# Shaping an antibody against a staphylococcal DUF2087 protein

Our target was a DUF2087 domain-containing protein from Staphylococcus, possibly one domain of a longer chain. The site lay across helices and neighboring loops, with lysines near the amino terminus, a cluster of glutamates and several nonpolar side chains.

Here is the target sequence: MSDVKKRFMKDHKIHTIPRKEKDKKALMEIIAAEFESEKNYSEKEINAVLQSFYDDYVLLRRYLVDYSLLTRDNEGKEYKVSRNDEGIKNDE

And here is the starting antibody Fv: VH: QITLKESGPTLVKPTQTLTLTCTFSGFSLNTGAIKVSWIRQPPGKALEWLASILVPDLDYYNPSLKSRLTVTKDTSKNQVVLTMTNMDPVDTATYYCARTVLLVIDYWGQGTLVTVSS VL: DIQMTQSPSSLSTSVGDRVTITCRASQDISYRLAWYQQKPGKAPKLLIYDADTLQSGVASRFSGSGSGTDFTFTISSLQPEDVATYFCQQARKARLTFGQGTKLEIK

Here is the predicted structure of the unmutated complex.
């Protein structure tokens, strides 16, 4: 039973970015779980967390935004984790 | 070698503020997925997560206790401090600090029993 | 929050017996489940993470299985030193939650 975490992470870091979209999204979901959805984050705060997972943290941040796991405000200054309101139901 | 140790008062009167310090070694809070978490266990009861802190001063709180909790850190001393206001006898518990990595607790402090009584 | 429900709440068996403890999550947590052992008067110790992966240094008689909402922890042959309370914990969301524990005793 293969886990995206086991295949693409080592020592709590990403060692390989997956090529397949499905695996990449699953890996980004693991990273997104580190952020609390009710909390706003500055770009500095996001980058500090992401840098611990991968040297190219800008790439990670772009993937998280592209997959709608993070959203940024109109001015690009604050981020928050996207999730369903009142949702205990999270299919993805 | 990774270690965590709790320190602070073991007896607190109702309405007082509890302050506990976690001193840790063998890891740094400036590494991404690593958090220091505070967890308590009333005698004979389940573990309850209270709060976590990570870089850069990001802190998460149990929503049911959020108004009473503050977690701060002193990176120069490898310390995390938990403050809990308005203590009540139902808050009597063993308080643990622990290392959390990718949401799993891999190292626990030995814990400190805090008794709240008049 | 994700509620974790363990069964049974207590268990008394004999050395050498197989022990099975279950844990149910209130919503799908995939494989994001950990099991802890807490001996009397001691801090918890991580045994299993990701539902079925043994932590380094943990005896092979301990195992875990399951995914989604239903998880099982097994001790294949109970030893005297296994007297403890065992807890599950969901590792899917940052607001950590724990099962109420299963107290294991030797008859």
């Amino acid at each position: 039973m293969s886990d995206v975490k086991k295949r693409f992470m080592k020592d709590h870091k990403i060692h390989t970015i997956p090529r397949k979209e499905k695996d990449k999204k699953a890996l980004m979901e693991i990273i997104a779980a580190e952020f609390e959805s009710e909390k706003n984050y500055s770009e500095k705060e996001i980058n500090a967390v992401l840098q611990s997972f991968y040297d190219d943290y800008v790439l990670l941040r772009r993937y998280l935004v592209d997959y709608s796991l993070l959203t940024r405000d109109n001015e690009g200054k604050e981020y928050k984790v996207s999730r369903n309101d009142e949702g205990i139901k999270n299919d993805e | 070698q990774i270690t965590l140790k709790e320190s602070g008062p073991t007896l607190v009167k109702p309405t007082q503020t509890l302050t506990l310090t976690c001193t840790f070694s063998g890891f740094s809070l400036n590494t991404g997925a690593i958090k220091v978490s505070w967890i308590r266990q009333p005698p004979g009861k389940a573990l309850e997560w209270l709060a976590s802190i990570l870089v850069p001063d990001l802190d998460y709180y149990n929503p049911s206790l959020k108004s009473r909790l503050t977690v701060t850190k002193d990176t120069s001393k490898n310390q995390v401090v938990l403050t809990m206001t308005n203590m009540d006898p139902v808050d009597t518990a063993t308080y643990y600090c622990a290392r959390t990595v990718l949401l799993v607790i891999d190292y626990w402090g030995q814990g400190t029993l805090v008794t709240v009584s008049s | 929050d994700i509620q974790m429900t363990q069964s049974p709440s207590s268990l008394s068996t004999s050395v050498g017996d197989r022990v099975t403890i279950t844990c149910r999550a209130s919503q799908d947590i995939s494989y994001r489940l950990a099991w802890y052992q807490q001996k009397p008067g001691k801090a918890p110790k991580l045994l299993i993470y990701d539902a079925d992966t043994l932590q380094s240094g943990v005896a092979s008689r301990f195992s875990g299985s399951g995914s989604g909402t239903d998880f099982t922890f097994t001790i294949s042959s109970l030893q005297p030193e296994d007297v403890a309370t065992y807890f599950c914990q969901q590792a899917r969301k940052a607001r950590l939650t724990f099962g109420q524990g299963t107290k294991l005793e030797i008859k």

Computation, rather than measurement, supplied every structure and decided whether a mutation strengthened, weakened or preserved binding. Numbering runs sequentially along each chain, and antibody residues are labeled heavy or light.

At the start, the heavy chain faced target Glu34 and the stretch from Tyr41 to Phe53, while the light chain met target Lys5 and Lys6. Each mutant was made from, and compared with, the best design so far, which we'll call the template.

## 1. Heavy A33E

Taken alone, heavy A33E was predicted to bind less tightly than the template. The alanine, in the first heavy loop, had rested against target Phe53 and hydrogen-bonded through its backbone to target Ser52. The mutant could not be placed reliably, leaving us no new contacts to explain the loss. We kept the template.

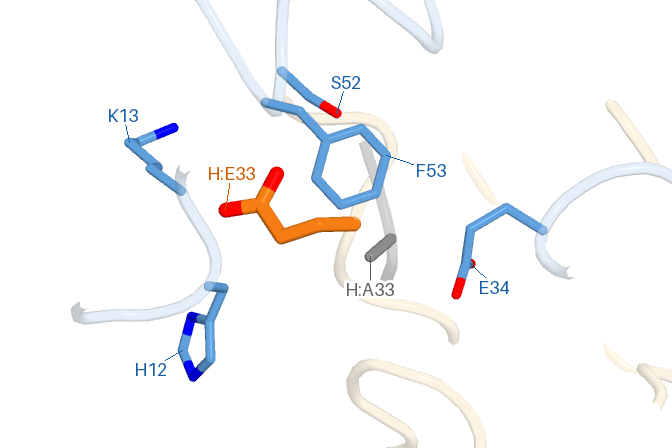
Heavy A33E near target Ser52 and Phe53, with the old side chain gray, the new one orange and target residues blue. Here and below, any dashes link polar atoms that lie close in one sampled model; the text counts only contacts that most of the models share.

## 2. Light R32L

The light R32L change helped predicted binding. In the first light loop, arginine had held its positive charge close to target Lys5. Leucine only grazed that lysine, while heavy Leu102 gained contact with it. The benefit probably came from relieving repulsion, and this mutant became the template.

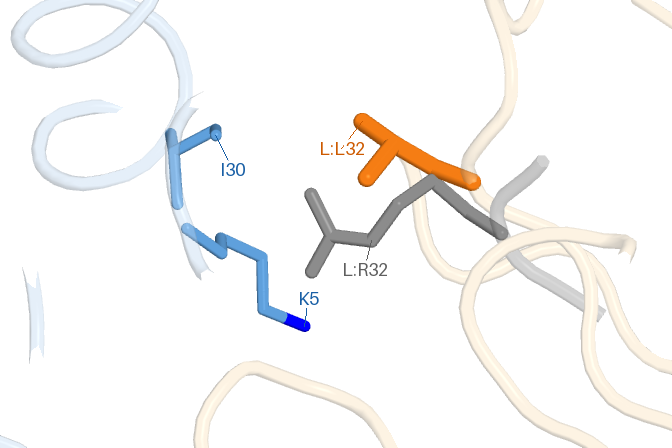
Light R32L beside target Lys5 and Ile30.

## 3. Heavy L54F/light K93S

Set against the template, heavy L54F/light K93S was a stronger binder in the model. In the second heavy loop, phenylalanine met target Val49 as leucine had, offering a broader nonpolar face. In the third light loop, serine gave up the lysine's salt bridge to target Asp85. Heavy Tyr60 also lost contacts with target Glu34 and Phe35, and light Arg95 its bridge to target Glu36. The contacts did not explain the gain, and neither mutation was tested alone. Both were carried forward.

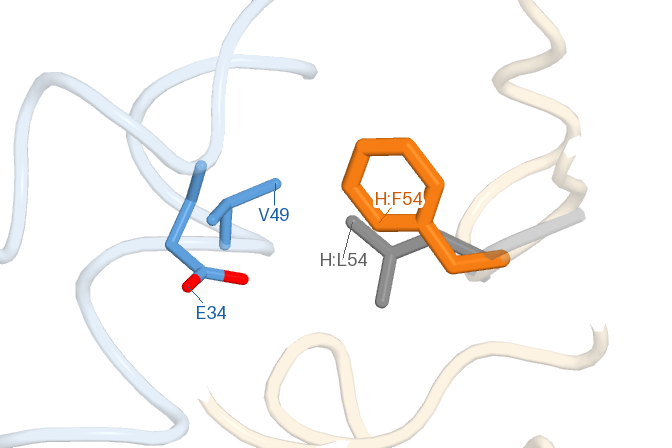
Heavy L54F beside target Glu34 and Val49.

## 4. Heavy A33E

On this template, heavy A33E was likely neutral for predicted binding. Glutamate kept alanine's backbone hydrogen bond to target Ser52 and its contact with target Phe53. A backbone bond needs no particular side chain, but the earlier result suggested that tolerance here depended on the surrounding design. Alanine stayed.

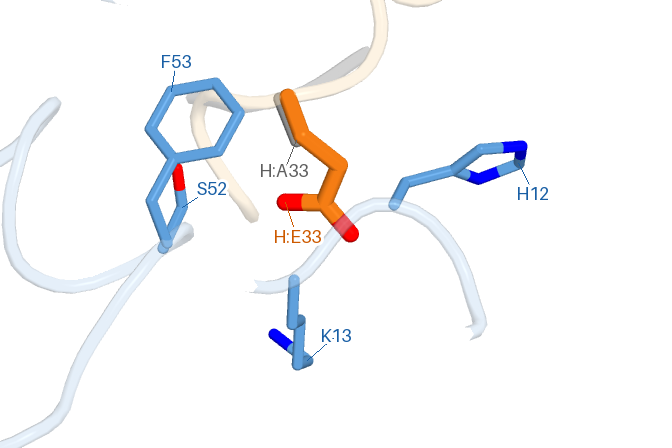
Heavy A33E with target His12, Lys13, Ser52 and Phe53.

## 5. Heavy L58Y

Per the model, binding moved downward after heavy L58Y. Leucine, in the second heavy loop, had lain against target Tyr41 and Glu45. Tyrosine added a hydrogen bond to target Tyr41 and reached Val49, but left Glu45. Polar contacts appeared elsewhere too, so extra interactions were no guarantee of improvement. Leucine perhaps fitted better, and it remained.

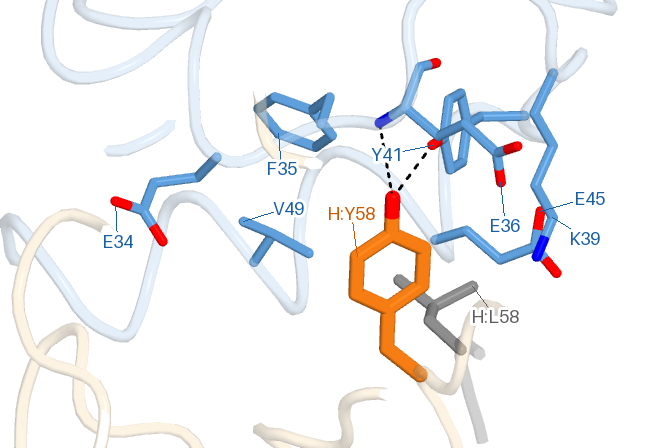
Heavy L58Y among target Tyr41, Glu45 and Val49.

## 6. Heavy P56H

Against the target, the heavy P56H form was computed to perform better than the template. Proline had touched target Glu45 and Ala48, and histidine kept only Ala48. However, heavy Val55 now met target Val49, heavy Lys35 bonded to the backbone of target Glu34, and light Ser30 reached target Ile88. Removing proline's rigid ring may have let the second heavy loop settle. This became the template.

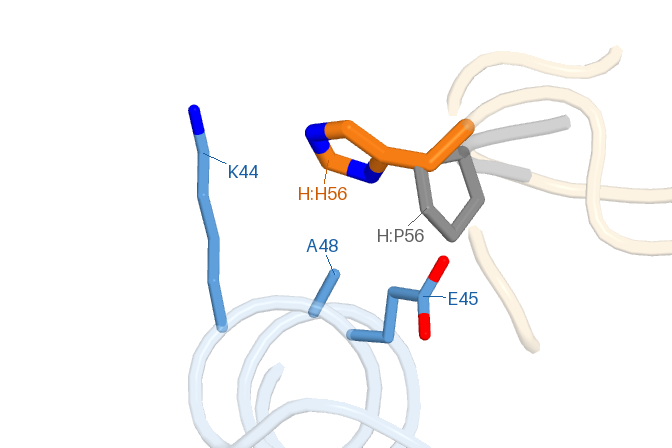
Heavy P56H near target Lys44, Glu45 and Ala48.

## 7. Heavy V55P

On its own, heavy V55P was expected to loosen binding. Valine had covered target Ala48 and Val49, whereas proline made no lasting contact. Heavy Ala33 also lost its bond to target Ser52, although heavy Tyr60 gained contacts with target Glu34. Proline probably cost nonpolar packing and constrained the loop, and we kept valine.

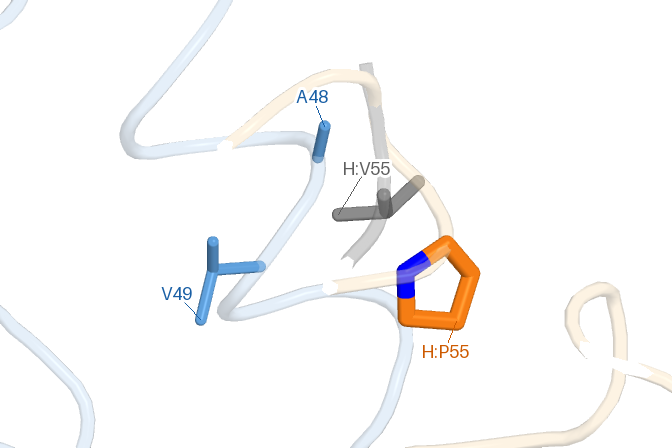
Heavy V55P beside target Ala48 and Val49.

## 8. Heavy H56N

The heavy H56N change improved modelled binding. Histidine had leaned on target Ala48, which asparagine hardly reached, and light Ser30 lost touch with target Ile88. These contacts did not account for the gain. Since both replacements outranked proline, this position may have mattered more for loop shape than for packing. Asparagine joined the template.

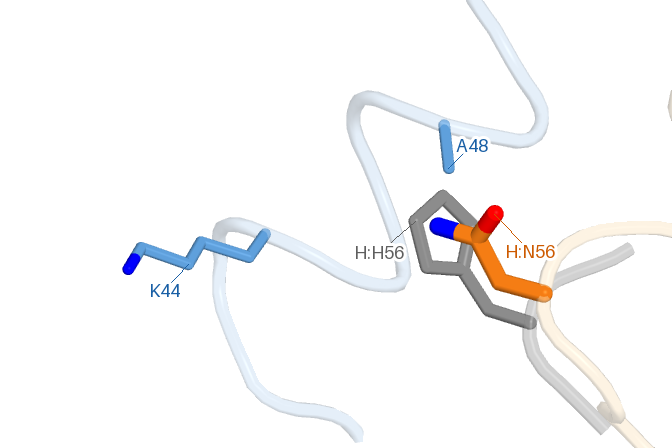
Heavy H56N near target Lys44 and Ala48.

## 9. Light D50A

Compared with the template, light D50A was a far weaker predicted binder. The aspartate, in the second light loop, had lain against target Lys5 and formed a salt bridge with it. Alanine offered no charge, and the mutant had no dependable placement. That charge pair was probably an anchor, and aspartate stayed.

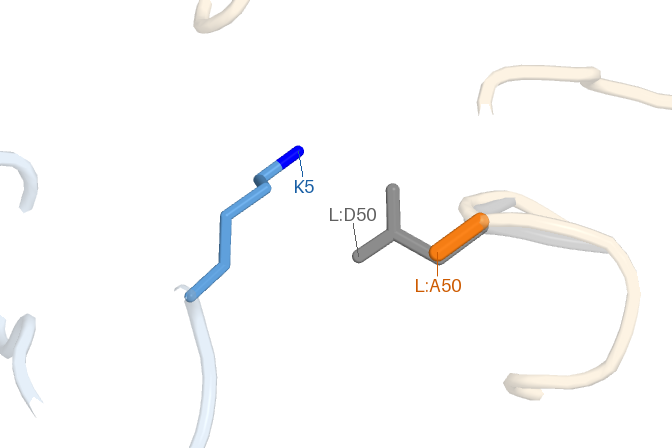
Light D50A near target Lys5, with the mutant laid onto the template's pose.

## 10. Light Y31F

Light Y31F was likely detrimental to binding, by the calculation. Tyrosine had touched target Ser2 and hydrogen-bonded to its backbone. Phenylalanine, lacking the hydroxyl, rested on target Asp3 instead, and heavy Lys35 lost its bond to the backbone of target Glu34. The hydroxyl seemed to help secure the target's amino terminus. The template stood.

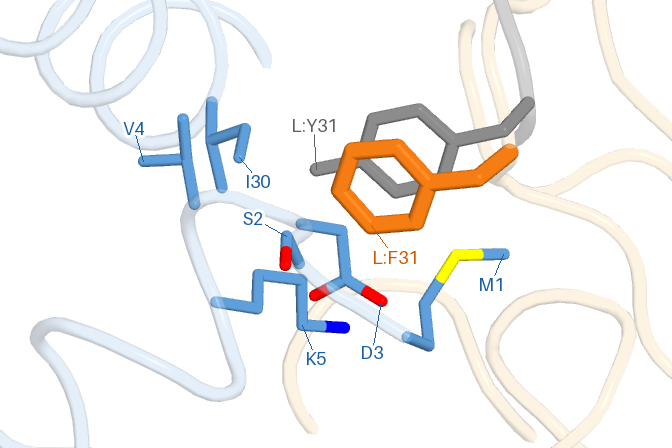
Light Y31F beside target Ser2 and Asp3.

## 11. Heavy L102N

In the model, binding fell steeply after heavy L102N. From the third heavy loop, leucine had spanned target Lys5, Met9 and Phe53. Asparagine left all three for target His12, and heavy Lys35 again lost its hydrogen bond. Although similar in size, a polar amide presumably suited that largely hydrocarbon surface poorly. We kept leucine.

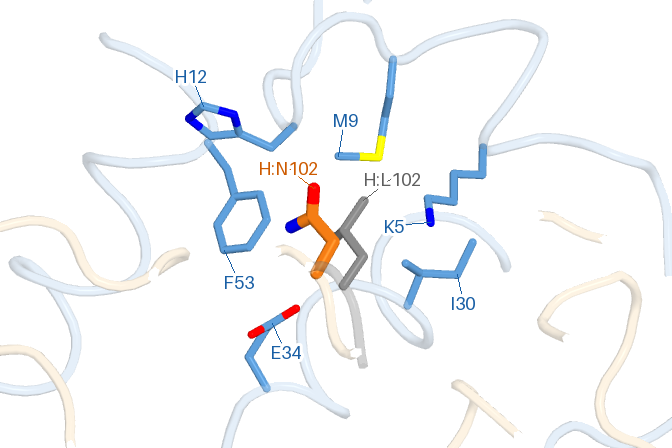
Heavy L102N among target Lys5, Met9, His12 and Phe53.

## 12. Light L32W

The light L32W form performed on a par with the template in the prediction. Leucine had brushed target Lys5, while tryptophan settled against target Ile30. Elsewhere contacts were traded: heavy Leu103 gained target Glu34, for example, while heavy Leu102 lost target Lys5. Avoiding positive charge at light position 32 apparently mattered more than size. Leucine remained.

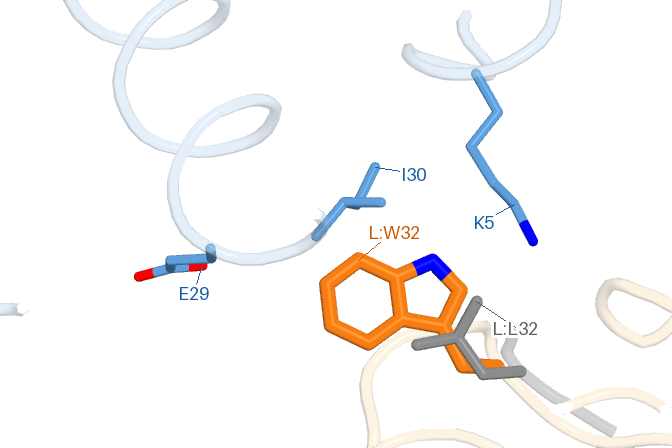
Light L32W near target Lys5, Glu29 and Ile30.

## 13. Heavy I34R

Taken alone, heavy I34R was predicted to bind far less tightly. Neither side chain touched the target consistently, but look at the neighbors: heavy Ala33 and Lys35 lost their hydrogen bonds to target Ser52 and Glu34, and heavy Val55 left target Val49. Isoleucine may have supported the first heavy loop from within, a poor role for a long, charged arginine. The mutation was dropped.

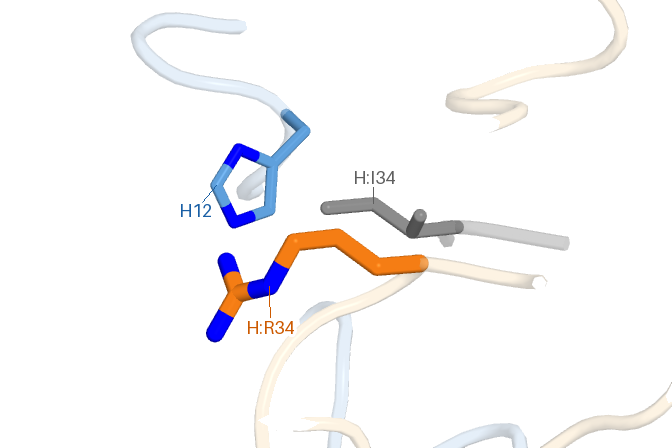
Heavy I34R with target His12.

## 14. Heavy K35R

The heavy K35R change hurt computed binding badly. Like lysine, arginine formed both a salt bridge to target Glu34 and a hydrogen bond to its backbone, so the contacts left the loss unexplained. Perhaps its broad guanidinium group fitted less comfortably than lysine's compact tip. Charge alone was apparently insufficient, and lysine stayed.

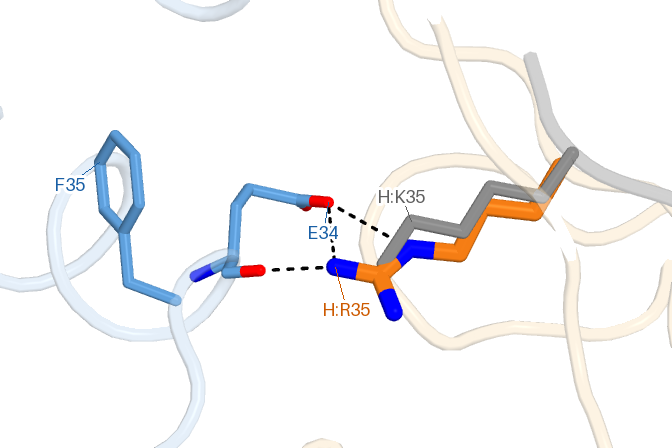
Heavy K35R beside target Glu34 and Phe35.

## 15. Heavy V55Y/L102V

Set against the template, heavy V55Y/L102V was modelled as a much weaker binder. Heavy Val55 had contacted target Ala48 and Val49, and heavy Leu102 target Lys5, Met9 and Phe53. No trustworthy complex emerged for the mutant. Tyrosine may have crowded one patch, or valine fallen short of the other, but their effects could not be separated. Neither was kept.

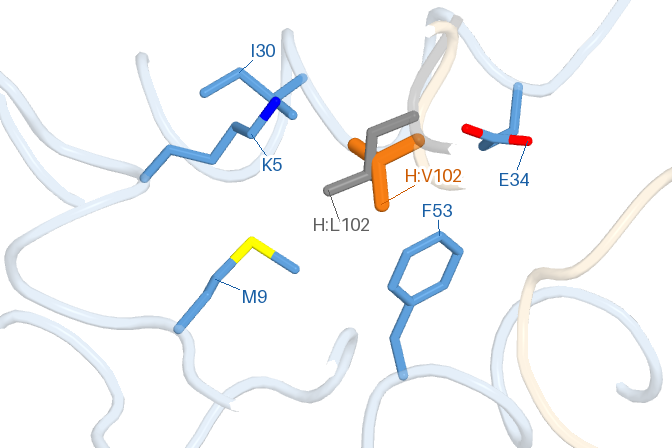
Heavy L102V among target Lys5, Met9 and Phe53.

## 16. Heavy Y60R

Heavy Y60R was expected to be strongly detrimental to binding. In the second heavy loop, tyrosine had lain against target Glu36. You might expect arginine to pair with that acid, but it bonded to the backbone of target Glu34, while heavy Lys35 lost its own bond there. The two positive side chains may have competed, and we retained tyrosine.

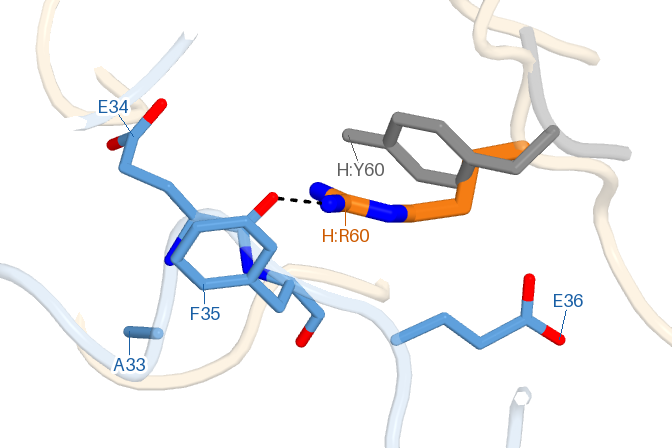
Heavy Y60R near target Glu34, Phe35 and Glu36.

## 17. Heavy K35R/light Y31F

Per the model, binding moved sharply downward after heavy K35R/light Y31F. Arginine preserved lysine's links to target Glu34, while phenylalanine touched target Ser2 and Ile30 without tyrosine's hydrogen bond. The antibody shifted, losing the salt bridges from heavy Asp59 to target Lys39 and from light Asp52 to target Lys6. Each mutation had been unfavorable alone, and pairing them brought no rescue. The template was unchanged.

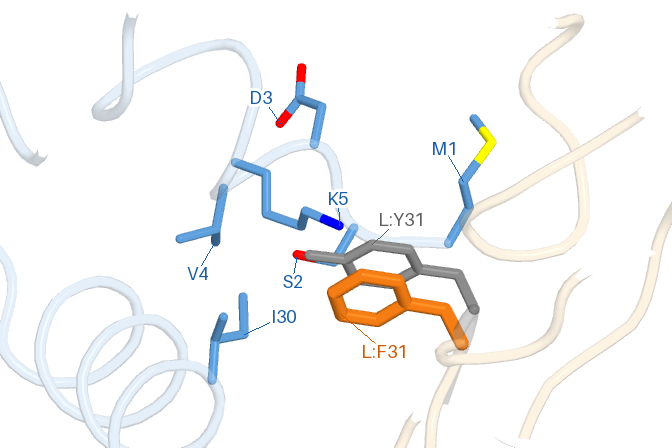
Light Y31F in the double mutant, with target Ser2 and Ile30.

## 18. Heavy K35N

Against the target, the heavy K35N form was predicted to perform far worse than the template. Shorter and uncharged, asparagine could not replace lysine's salt bridge to target Glu34, and the mutant's placement was uncertain. Together with the arginine result, this suggested a need for both charge and shape. We kept lysine.

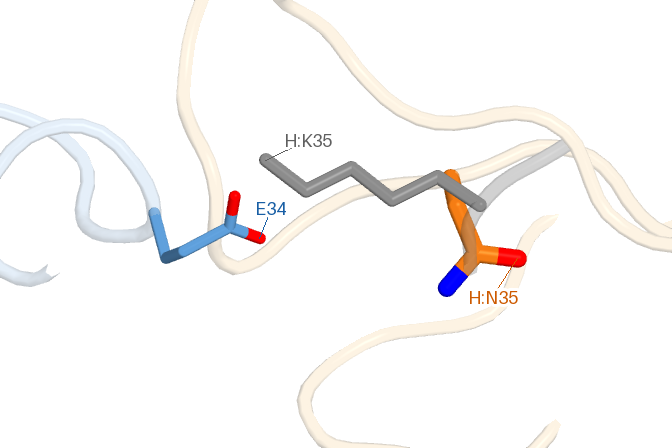
Heavy K35N with target Glu34.

## What this target wanted

The best design overall was mutant 8, carrying heavy L54F/P56N and light R32L/K93S relative to the start. Its predicted binding was far better than the starting antibody's, and its interface was modelled with confidence.

Here is its sequence: VH: QITLKESGPTLVKPTQTLTLTCTFSGFSLNTGAIKVSWIRQPPGKALEWLASIFVNDLDYYNPSLKSRLTVTKDTSKNQVVLTMTNMDPVDTATYYCARTVLLVIDYWGQGTLVTVSS VL: DIQMTQSPSSLSTSVGDRVTITCRASQDISYLLAWYQQKPGKAPKLLIYDADTLQSGVASRFSGSGSGTDFTFTISSLQPEDVATYFCQQARSARLTFGQGTKLEIK

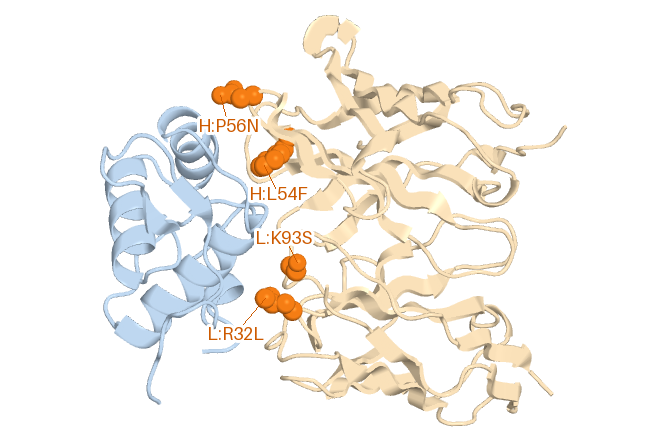
The final complex, with the target pale blue, the antibody pale orange and side chains that differ from the start as orange spheres.

So what did the predictions favor? First, they favored well-fitted nonpolar side chains: heavy Leu102 against target Lys5, Met9 and Phe53, heavy Phe54 and Val55 over target Val49, and heavy Leu58 against target Tyr41 and Glu45. Heavy Ala33 added contact with target Phe53 and a backbone bond to target Ser52.

Second, they favored specific polar partners. Target Glu34 called for lysine at heavy position 35, with heavy Tyr60 nearby on target Glu36. Target Lys5 and Lys6 were met by acids, light Asp50 and Asp52, with an uncharged residue preferred at light position 32. The backbone of target Ser2 suited the hydroxyl of light Tyr31.

Finally, residues with little direct contact mattered, probably through loop shape, with isoleucine preferred at heavy position 34 and asparagine at 56. The predictions argued against proline at heavy 55 or 56, tyrosine at heavy 58, a polar amide at heavy 102, and removing the acid at light 50. Even beside this target's glutamates, they strongly disfavored arginine at heavy 34, 35 and 60.